# Designing a minibinder around an arginine and a strand edge

An arginine sits in the short turn between a helix and a strand of our target, a HEPN AbiU2-like domain-containing protein from Burkholderiales. Its side chain offers a positive charge, hydrogen-bond donors and a long surface to lie against. An 88-residue minibinder is modelled beside it, pairing its own first strand with the target's.

Target sequence: MLKRTMSSSPHEPYVSELRHIVTVAGLNYEIWWALKSDQTRPQFVDVLNRYPIYFQTAIHAHFVALLVSLYKLYETRTDTYNIPRFLKLLQAGAALEPSVLASLDRQYQEAKPLWVKVSILRNKVFGHHSTAHSVEDAFREAAVTPNELRDLVAKTKSLLNELTQNLDRSTHAFNLGSGGEVVQVLEALQRAKRAP

Starting binder: MPYRIQANVPSPRAVLRGALEFVRILLEYGKISPDEVDFEELRRFFDEFEDEDDISPEAVEEILEYFNEKVKGFEFFLDGDTLKLEEV

Backbone model:
Amino acid sequence: MLKRTMSSSPHEPYVSELRHIVTVAGLNYEIWWALKSDQTRPQFVDVLNRYPIYFQTAIHAHFVALLVSLYKLYETRTDTYNIPRFLKLLQAGAALEPSVLASLDRQYQEAKPLWVKVSILRNKVFGHHSTAHSVEDAFREAAVTPNELRDLVAKTKSLLNELTQNLDRSTHAFNLGSGGEVVQVLEALQRAKRAP
Amino acid sequence: MPYRIQANVPSPRAVLRGALEFVRILLEYGKISPDEVDFEELRRFFDEFEDEDDISPEAVEEILEYFNEKVKGFEFFLDGDTLKLEEV
């Protein structure tokens, strides 16, 4: 089968990996929130309590994956694919119009305070909890909300699409969703309990 | 450089939903006009698959052929687990 091959460029690994990381963040946010939120839990409390070890572990695991993914997007390491390094690469190579680079940099600077909150939250959740007693305490101390985590995912998707639309006229649909599937699984389990 | 869209498609059903999302994106960005799309025919085509538990891998080819025929000026194709659209 004849395969369409994109040209090899120093930008492609950044585009591919960053799209992947933000997709993983979004999917884990949706699963985590669907299992945790007050919009979902009251309907399914009996199902969630039927398998409490599984669901409590799943809630924690998806939250950890969300935080790790969000952290990776904006870290400044020189040996990973991250947004700050990508913007520096694009600037150094003059790959985008200066006005586009300025817009992307402004979006990065606007996301940075929220990412700092994510970094604090991650450290308190995974750090030995010397100053935080619970995940709720960690959210309070980081001064961050679940909606702000969702918003960081959305801002990142928007930044990446503005970037790629100007770089190579491409858009990513970011089409995958997982929250509805959680509800479908819970509904199926609920029905199975009723049908002896 | 030709306009392009891509989407992650881990299943045949995701291919169908991704292709529909591509049409929505083309409309949103003005790459096609509403006059160029028969929305009732699209709805009927989508409904053909909506009730199926599994969409076969063979149906993926049928889905791609349909969109390639109905959406002029663009090519829909798979590259591994990525659904792609490219301006022709």
């Amino acid at each position: 089968m004849l395969k369409r091959t994109m040209s090899s460029s120093p930008h492609e690994p950044y585009v591919s990996e960053l799209r992947h990381i933000v997709t993983v963040a979004g999917l884990n946010y949706e699963i985590w929130w669907a299992l945790k939120s007050d919009q979902t839990r009251p309907q399914f409390v009996d199902v969630l309590n039927r398998y409490p070890i599984y669901f409590q572990t799943a809630i924690h695991a998806h939250f950890v994956a969300l935080l790790v993914s969000l952290y990776k997007l904006y870290e400044t390491r020189t040996d990973t694919y991250n947004i700050p390094r990508f913007l520096k690469l694009l600037q150094a190579g003059a790959a985008l119009e200066p006005s586009v680079l300025a817009s992307l940099d402004r979006q990065y600077q606007e996301a940075k305070p929220l990412w700092v909150k994510v970094s604090i939250l991650r450290n308190k959740v995974f750090g030995h909890h010397s100053t935080a007693h619970s995940v709720e305490d960690a959210f309070r101390e980081a001064a961050v909300t679940p909606n702000e985590l969702r918003d960081l995912v959305a801002k990142t998707k928007s930044l990446l699409n503005e970037l790629t639309q100007n770089l190579d006229r491409s858009t990513h649909a970011f089409n995958l969703g997982s929250g509805g599937e959680v509800v479908q699984v819970l509904e199926a389990l609920q029905r199975a309990k009723r049908a002896p | 450089m030709p306009y392009r869209i891509q989407a992650n498609v881990p299943s045949p059903r995701a291919v169908l939903r991704g292709a529909l999302e591509f049409v929505r994106i083309l409309l949103e960005y003005g790459k096609i006009s509403p006059d160029e799309v028969d929305f009732e025919e699209l709805r009927r085509f989508f409904d053909e698959f909506e009730d199926e538990d599994d969409i076969s891998p063979e149906a993926v080819e049928e889905i791609l052929e349909y969109f390639n025929e109905k959406v002029k000026g663009f090519e829909f194709f798979l590259d591994g687990d990525t659904l792609k659209l490219e301006e022709v």

All structures and binding effects here are computed estimates, which only experiments could confirm.

At the start, binder R4 and Q6 make backbone hydrogen bonds with target R169, T171 and A173. Binder Y3, K31 and E87 surround that arginine, R169. Residues numbered above 88 always belong to the target, and the rest are the binder's unless stated otherwise. Each variant is built from and compared with the parent, the best design so far.

## The helix and the paired strand

What is the expected binding outcome of Y29Q?

Prediction: Probably improved binding. In the binder's first helix, Y29 rests against Q165 and hydrogen-bonds to it. The smaller glutamine only brushes Q165 and T171, and Y3 loses its hold on R169 and T171. These losses do not explain the gain, but Y29Q is carried forward.

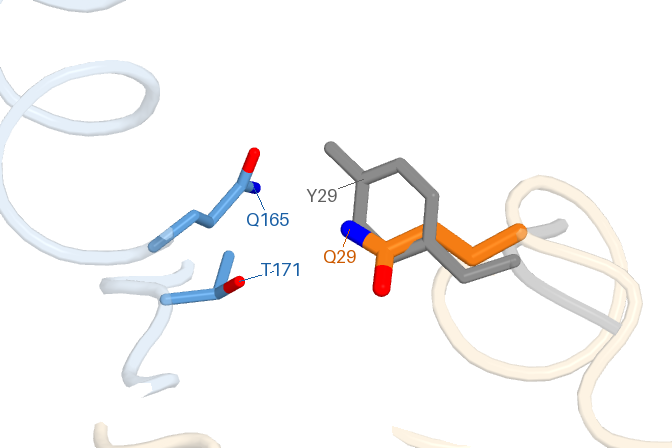
Y29Q near target Q165 and T171, with the old side chain gray, the new one orange and target residues blue. Only one of the repeated predictions is pictured each time, with dashes for its possible hydrogen bonds; a bond that most other predictions lack is treated as absent in the text.

How would you characterise the joint impact of R4Y, I25Q and E87W on the bound state?

Prediction: It is greatly destabilised, and the binder cannot be placed reliably. In the parent, R4 and E87 form salt bridges with D168 and R169, while I25 leans on A173 from the first helix. Both charges and a hydrophobic contact go at once, so no single change can be blamed.

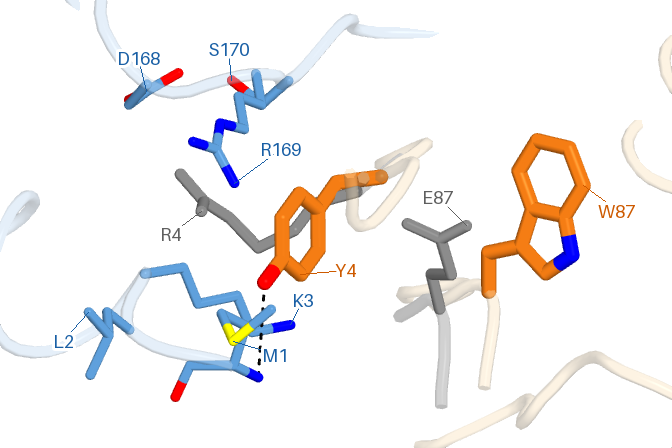
R4Y and E87W, with target residues including D168, R169 and S170.

Would Y3P be a step backward for this binder?

Prediction: Yes, binding worsens sharply. Y3, in the loop before the first strand, only grazes R169 and T171 in this parent. Proline still grazes R169, but the E87 salt bridge and Q6's packing against H172 disappear. Tyrosine may help position its neighbours.

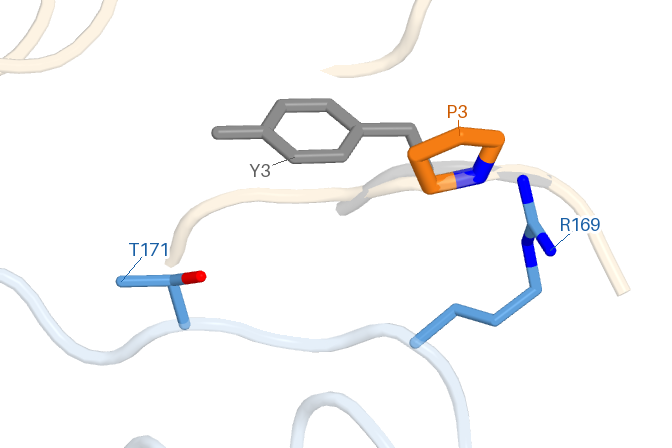
Y3P beside target R169 and T171.

What should we expect from Y3W, R4Y and P10M together?

Prediction: Probably much weaker binding. W3 lies against R169, and Y4 keeps the backbone pairing but lacks arginine's bonds to D168. In the loop after the strand, M10 gives up proline's contact with L176. The binder shifts, bringing R17 to E181 and Q184 while N8's contacts and the E87 salt bridge are lost.

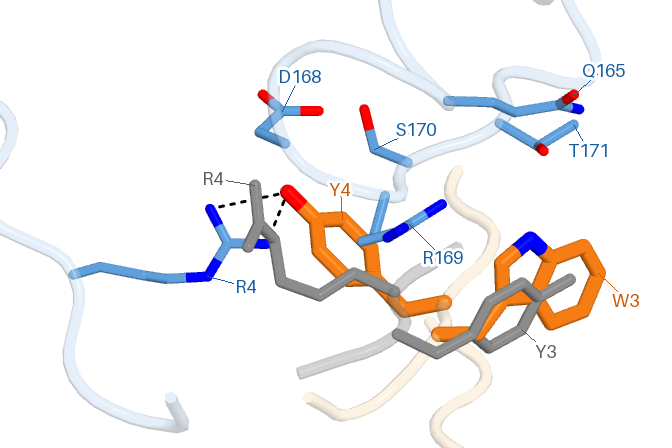
R4Y and Y3W, with target residues including D168, R169, S170 and T171.

How does N8P affect the bound state?

Prediction: It is severely destabilised, with no dependable binding arrangement. N8, in the first strand, touches L176 and hydrogen-bonds through its backbone to N175. Proline has no backbone NH and restricts the chain's shape, so it plausibly distorts the strand.

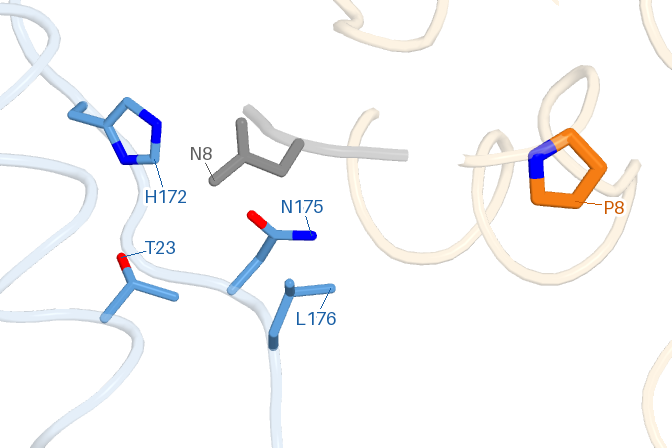
N8P overlaid on the parent's pose, near target H172, N175 and L176.

Would combining Q6T, R17Y and P34R set the binder back?

Prediction: No, it is a step forward. T6 keeps the backbone pairing with T171 and A173 and hydrogen-bonds to H172, where glutamine simply rested against it. Threonine also suits strands well. Positions 17, in the first helix, and 34, in a loop, have no lasting target contact before or after. Q6T is thus the likeliest contributor, though it is not tested alone. All three changes are kept.

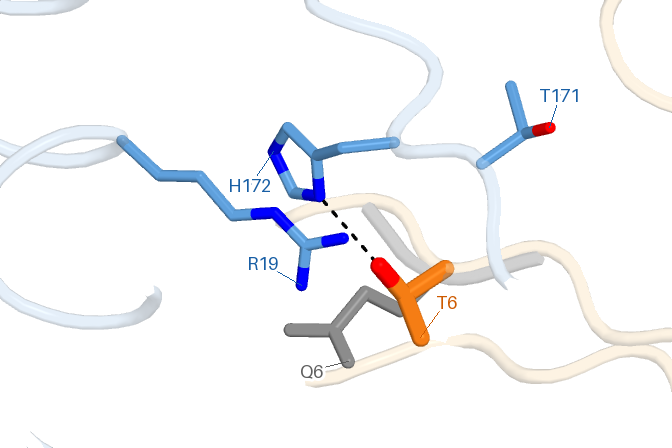
Q6T with target R19, T171 and H172.

## The loops around R169

What is the expected outcome of Y3P in this new parent?

Prediction: Probably greatly diminished binding. Proline again only skims R169, and the E87 salt bridge again breaks. R4 also loses its hydrogen bond to the D168 backbone.

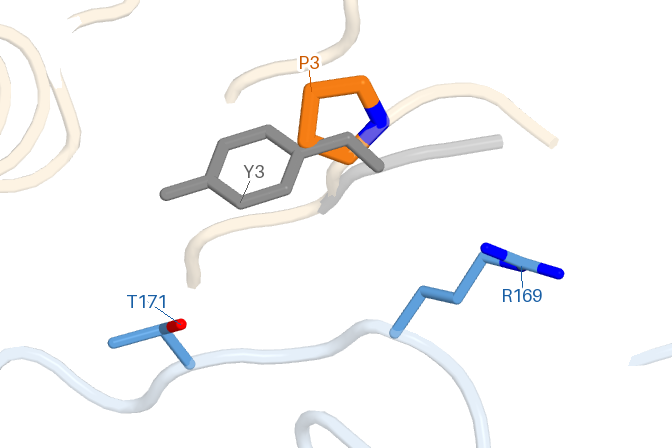
Y3P next to target R169 and T171.

What does K31Y do to the bound state?

Prediction: The bound state is stabilised. The loop lysine holds a positive charge close to R169, whereas tyrosine hydrogen-bonds to it, probably turning a repulsion into an attraction. Y3 also settles onto R169 and T171 and regains its hydrogen bond to T171, while Q29 loses one to that residue. K31Y joins the parent.

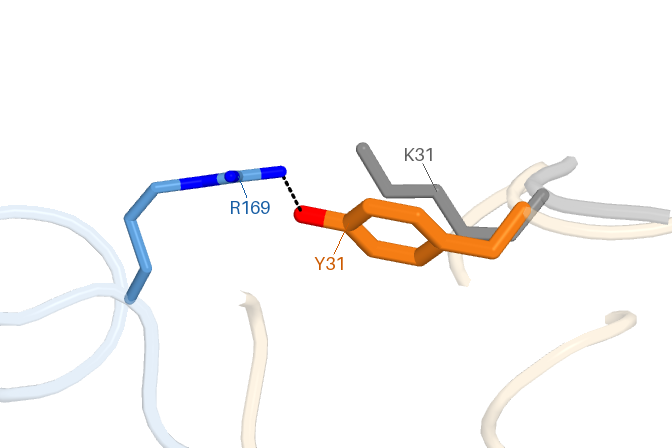
K31Y beside target R169.

Would P2K be a step backward?

Prediction: No, more like standing still. In the opening loop, both proline and lysine make only glancing contact with D168 and R169, and the new charge finds no salt bridge. The parent keeps P2.

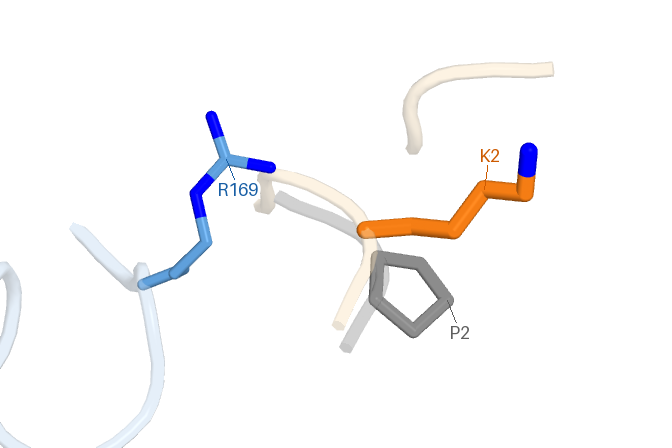
P2K near target R169.

## The helix face near L176

What binding outcome is expected for G18A?

Prediction: Probably unchanged binding. Alanine generally suits a helix better than glycine, but here it merely trades a faint contact with L176 for one with N175. The change is not kept.

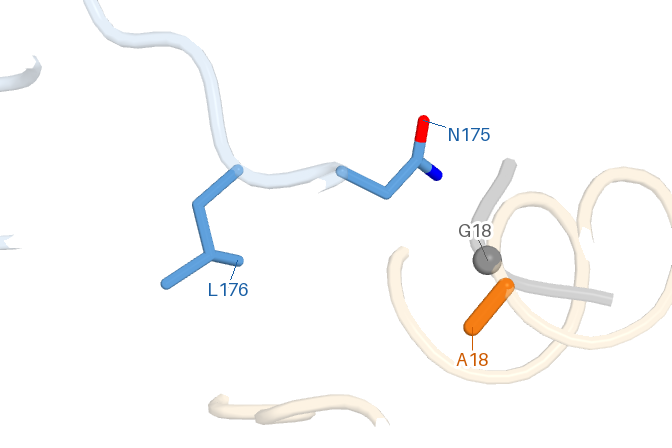
G18A with target N175 and L176.

## The side chains facing R169 and T171

How does the bound state respond to Y3P, R43M and E52R?

Prediction: It is strongly destabilised. Proline forfeits Y3's packing on R169 and T171 and its hydrogen bond to T171. The E87 salt bridge goes too, and new contacts from M1, N8 and Q29 do not compensate. Positions 43, in the second helix, and 52, in a loop, never engage the target steadily, so the earlier Y3P variants point to proline as the cause.

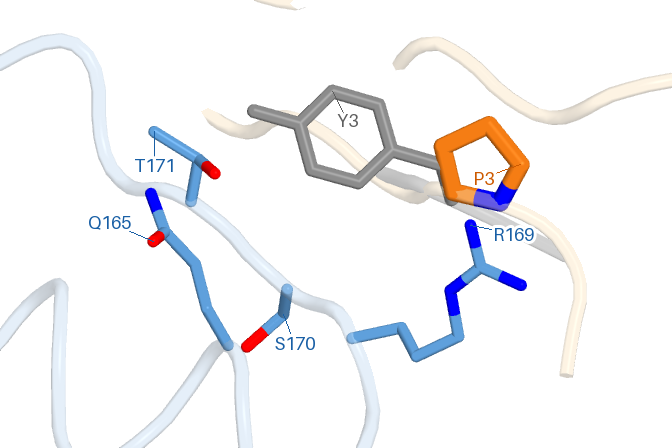
Y3P among target Q165, R169, S170 and T171.

Does Y31R move the binder backward?

Prediction: Yes, binding worsens. Arginine removes the hydrogen bond to R169 and puts a positive charge back beside it. Although N8 and Q29 gain hydrogen bonds, the outcome supports the idea that like charges are costly here.

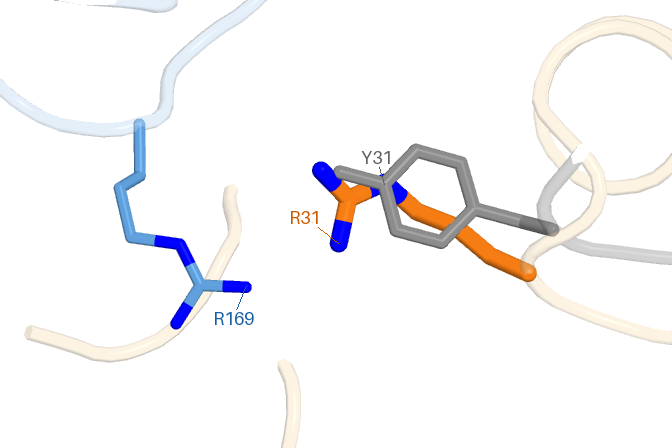
Y31R beside target R169.

What is the likely outcome of Y3R, I25F and Y31S together?

Prediction: Probably far weaker binding. R3 replaces tyrosine's packing and hydrogen bond with a positive charge near R169. F25 touches T171 but no longer A173, and the short S31 loses hold of R169. The E87 salt bridge and R4's bond to the D168 backbone also vanish, while A7 and N8 gain contacts with N175. Any of the three changes could contribute.

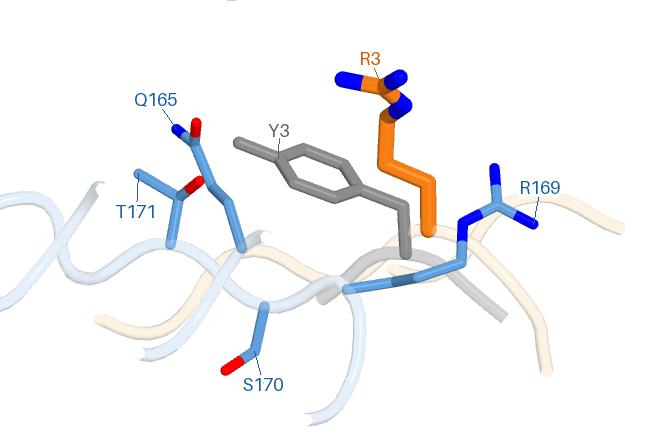
Y3R among target Q165, R169, S170 and T171.

How would you describe the effect of Y3S on the bound state?

Prediction: It is greatly destabilised. Serine retains a hydroxyl but hardly reaches R169 and makes no hydrogen bond to T171. The binder shifts, and R4, I25 and Y31 each lose a contact. Since both flexible serine and rigid proline fare badly, the missing tyrosine side chain is a likelier explanation than backbone stiffness alone.

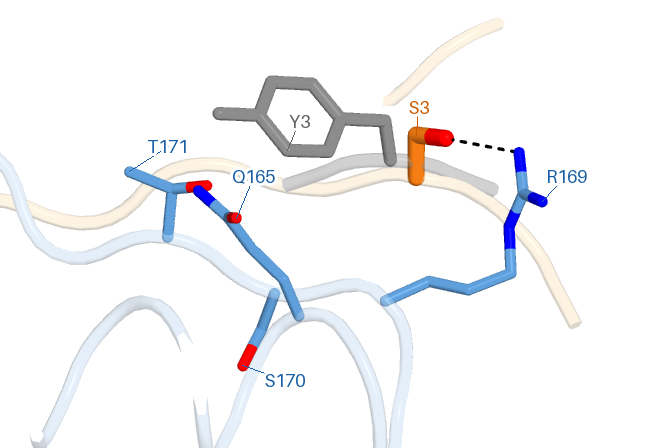
Y3S with target Q165, R169, S170 and T171.

## The binder's N-terminus and the ends of its strand

Would P2Y be a setback?

Prediction: Yes, binding weakens. Like proline, tyrosine only brushes D168 and R169, so the contacts leave this result unexplained.

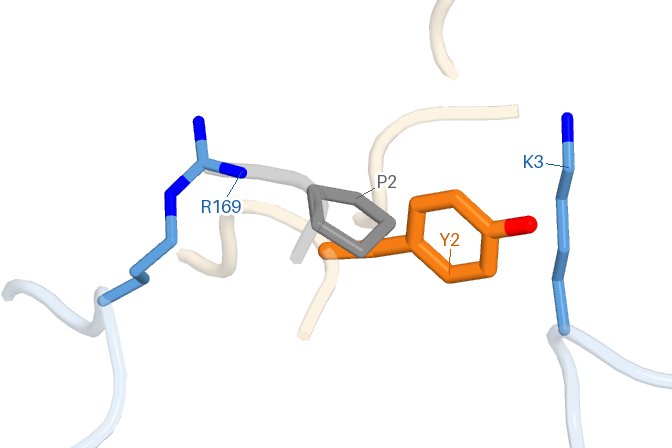
P2Y near target K3 and R169.

What is the expected binding outcome of M1S?

Prediction: Probably about the same binding. Serine loses methionine's packing against D168 but keeps the hydrogen bond to R169, which comes from the backbone. Binder E75 gains a salt bridge with the target's own R4, and binder F77 settles against that same residue. The parent keeps M1.

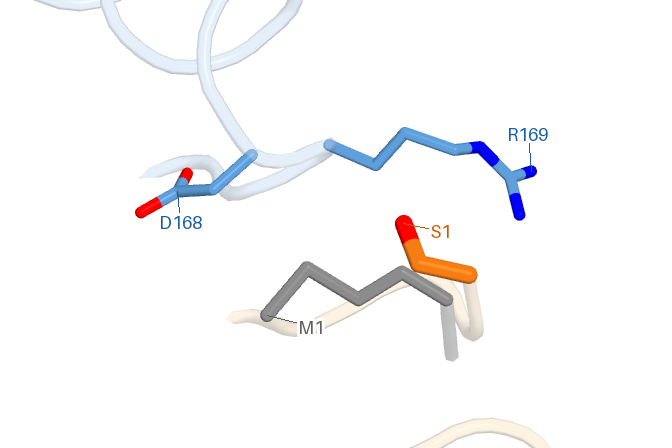
M1S beside target D168 and R169.

What impact do Y3V, N8R and E87Q have on the bound state?

Prediction: It is destabilised. R8 lies against L176 more fully than asparagine does, but valine loses Y3's packing and hydrogen bond, and neutral Q87, in the third strand, cannot form the salt bridge to R169. The binder shifts, with new contacts from M1, R4 and Q29. The losses around R169 probably outweigh the gains, though the individual effects cannot be separated.

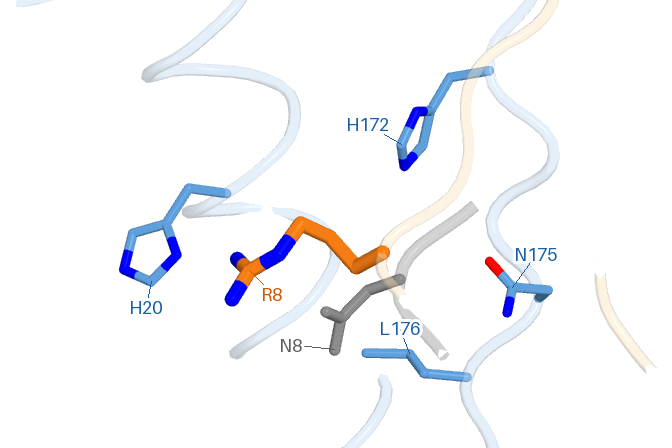
N8R with target H20, H172, N175 and L176.

## The whole interface

The best design carries Q6T, R17Y, Y29Q, K31Y and P34R. It is predicted to bind far better than the starting binder, and its interface is modelled with confidence.

Final binder: MPYRITANVPSPRAVLYGALEFVRILLEQGYISRDEVDFEELRRFFDEFEDEDDISPEAVEEILEYFNEKVKGFEFFLDGDTLKLEEV

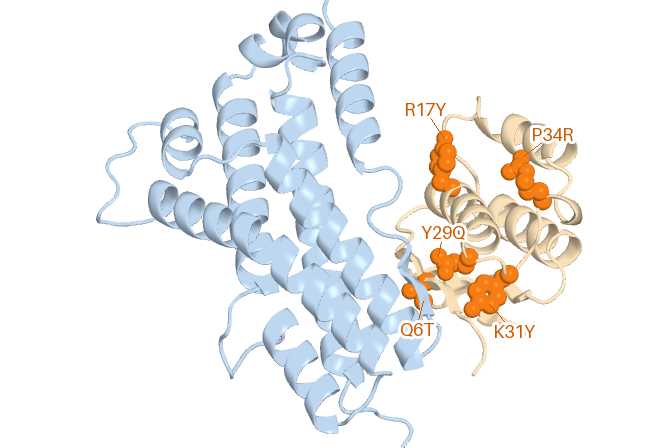
The final complex, with the target pale blue, the binder pale orange and side chains that differ from the start as orange spheres.

The predictions favor a binder strand that pairs with the target backbone from R169 to A173. Along it, arginine at position 4 forms a salt bridge with D168, isoleucine at 5 covers T171, and threonine at 6 hydrogen-bonds to H172. From the first helix, hydrophobic F22 and I25 rest on A173 and E21 lies against L176, though none of these side chains is tested alone. Position 29 does better with glutamine than tyrosine, for reasons that remain unclear.

Around R169, the predictions favor tyrosine at 3 for packing, tyrosine at 31 for a hydrogen bond, and glutamate at 87 for an opposite charge. They argue against replacing Y3, placing a positive charge at 31, putting tyrosine at 2, or interrupting the strand with proline at 8.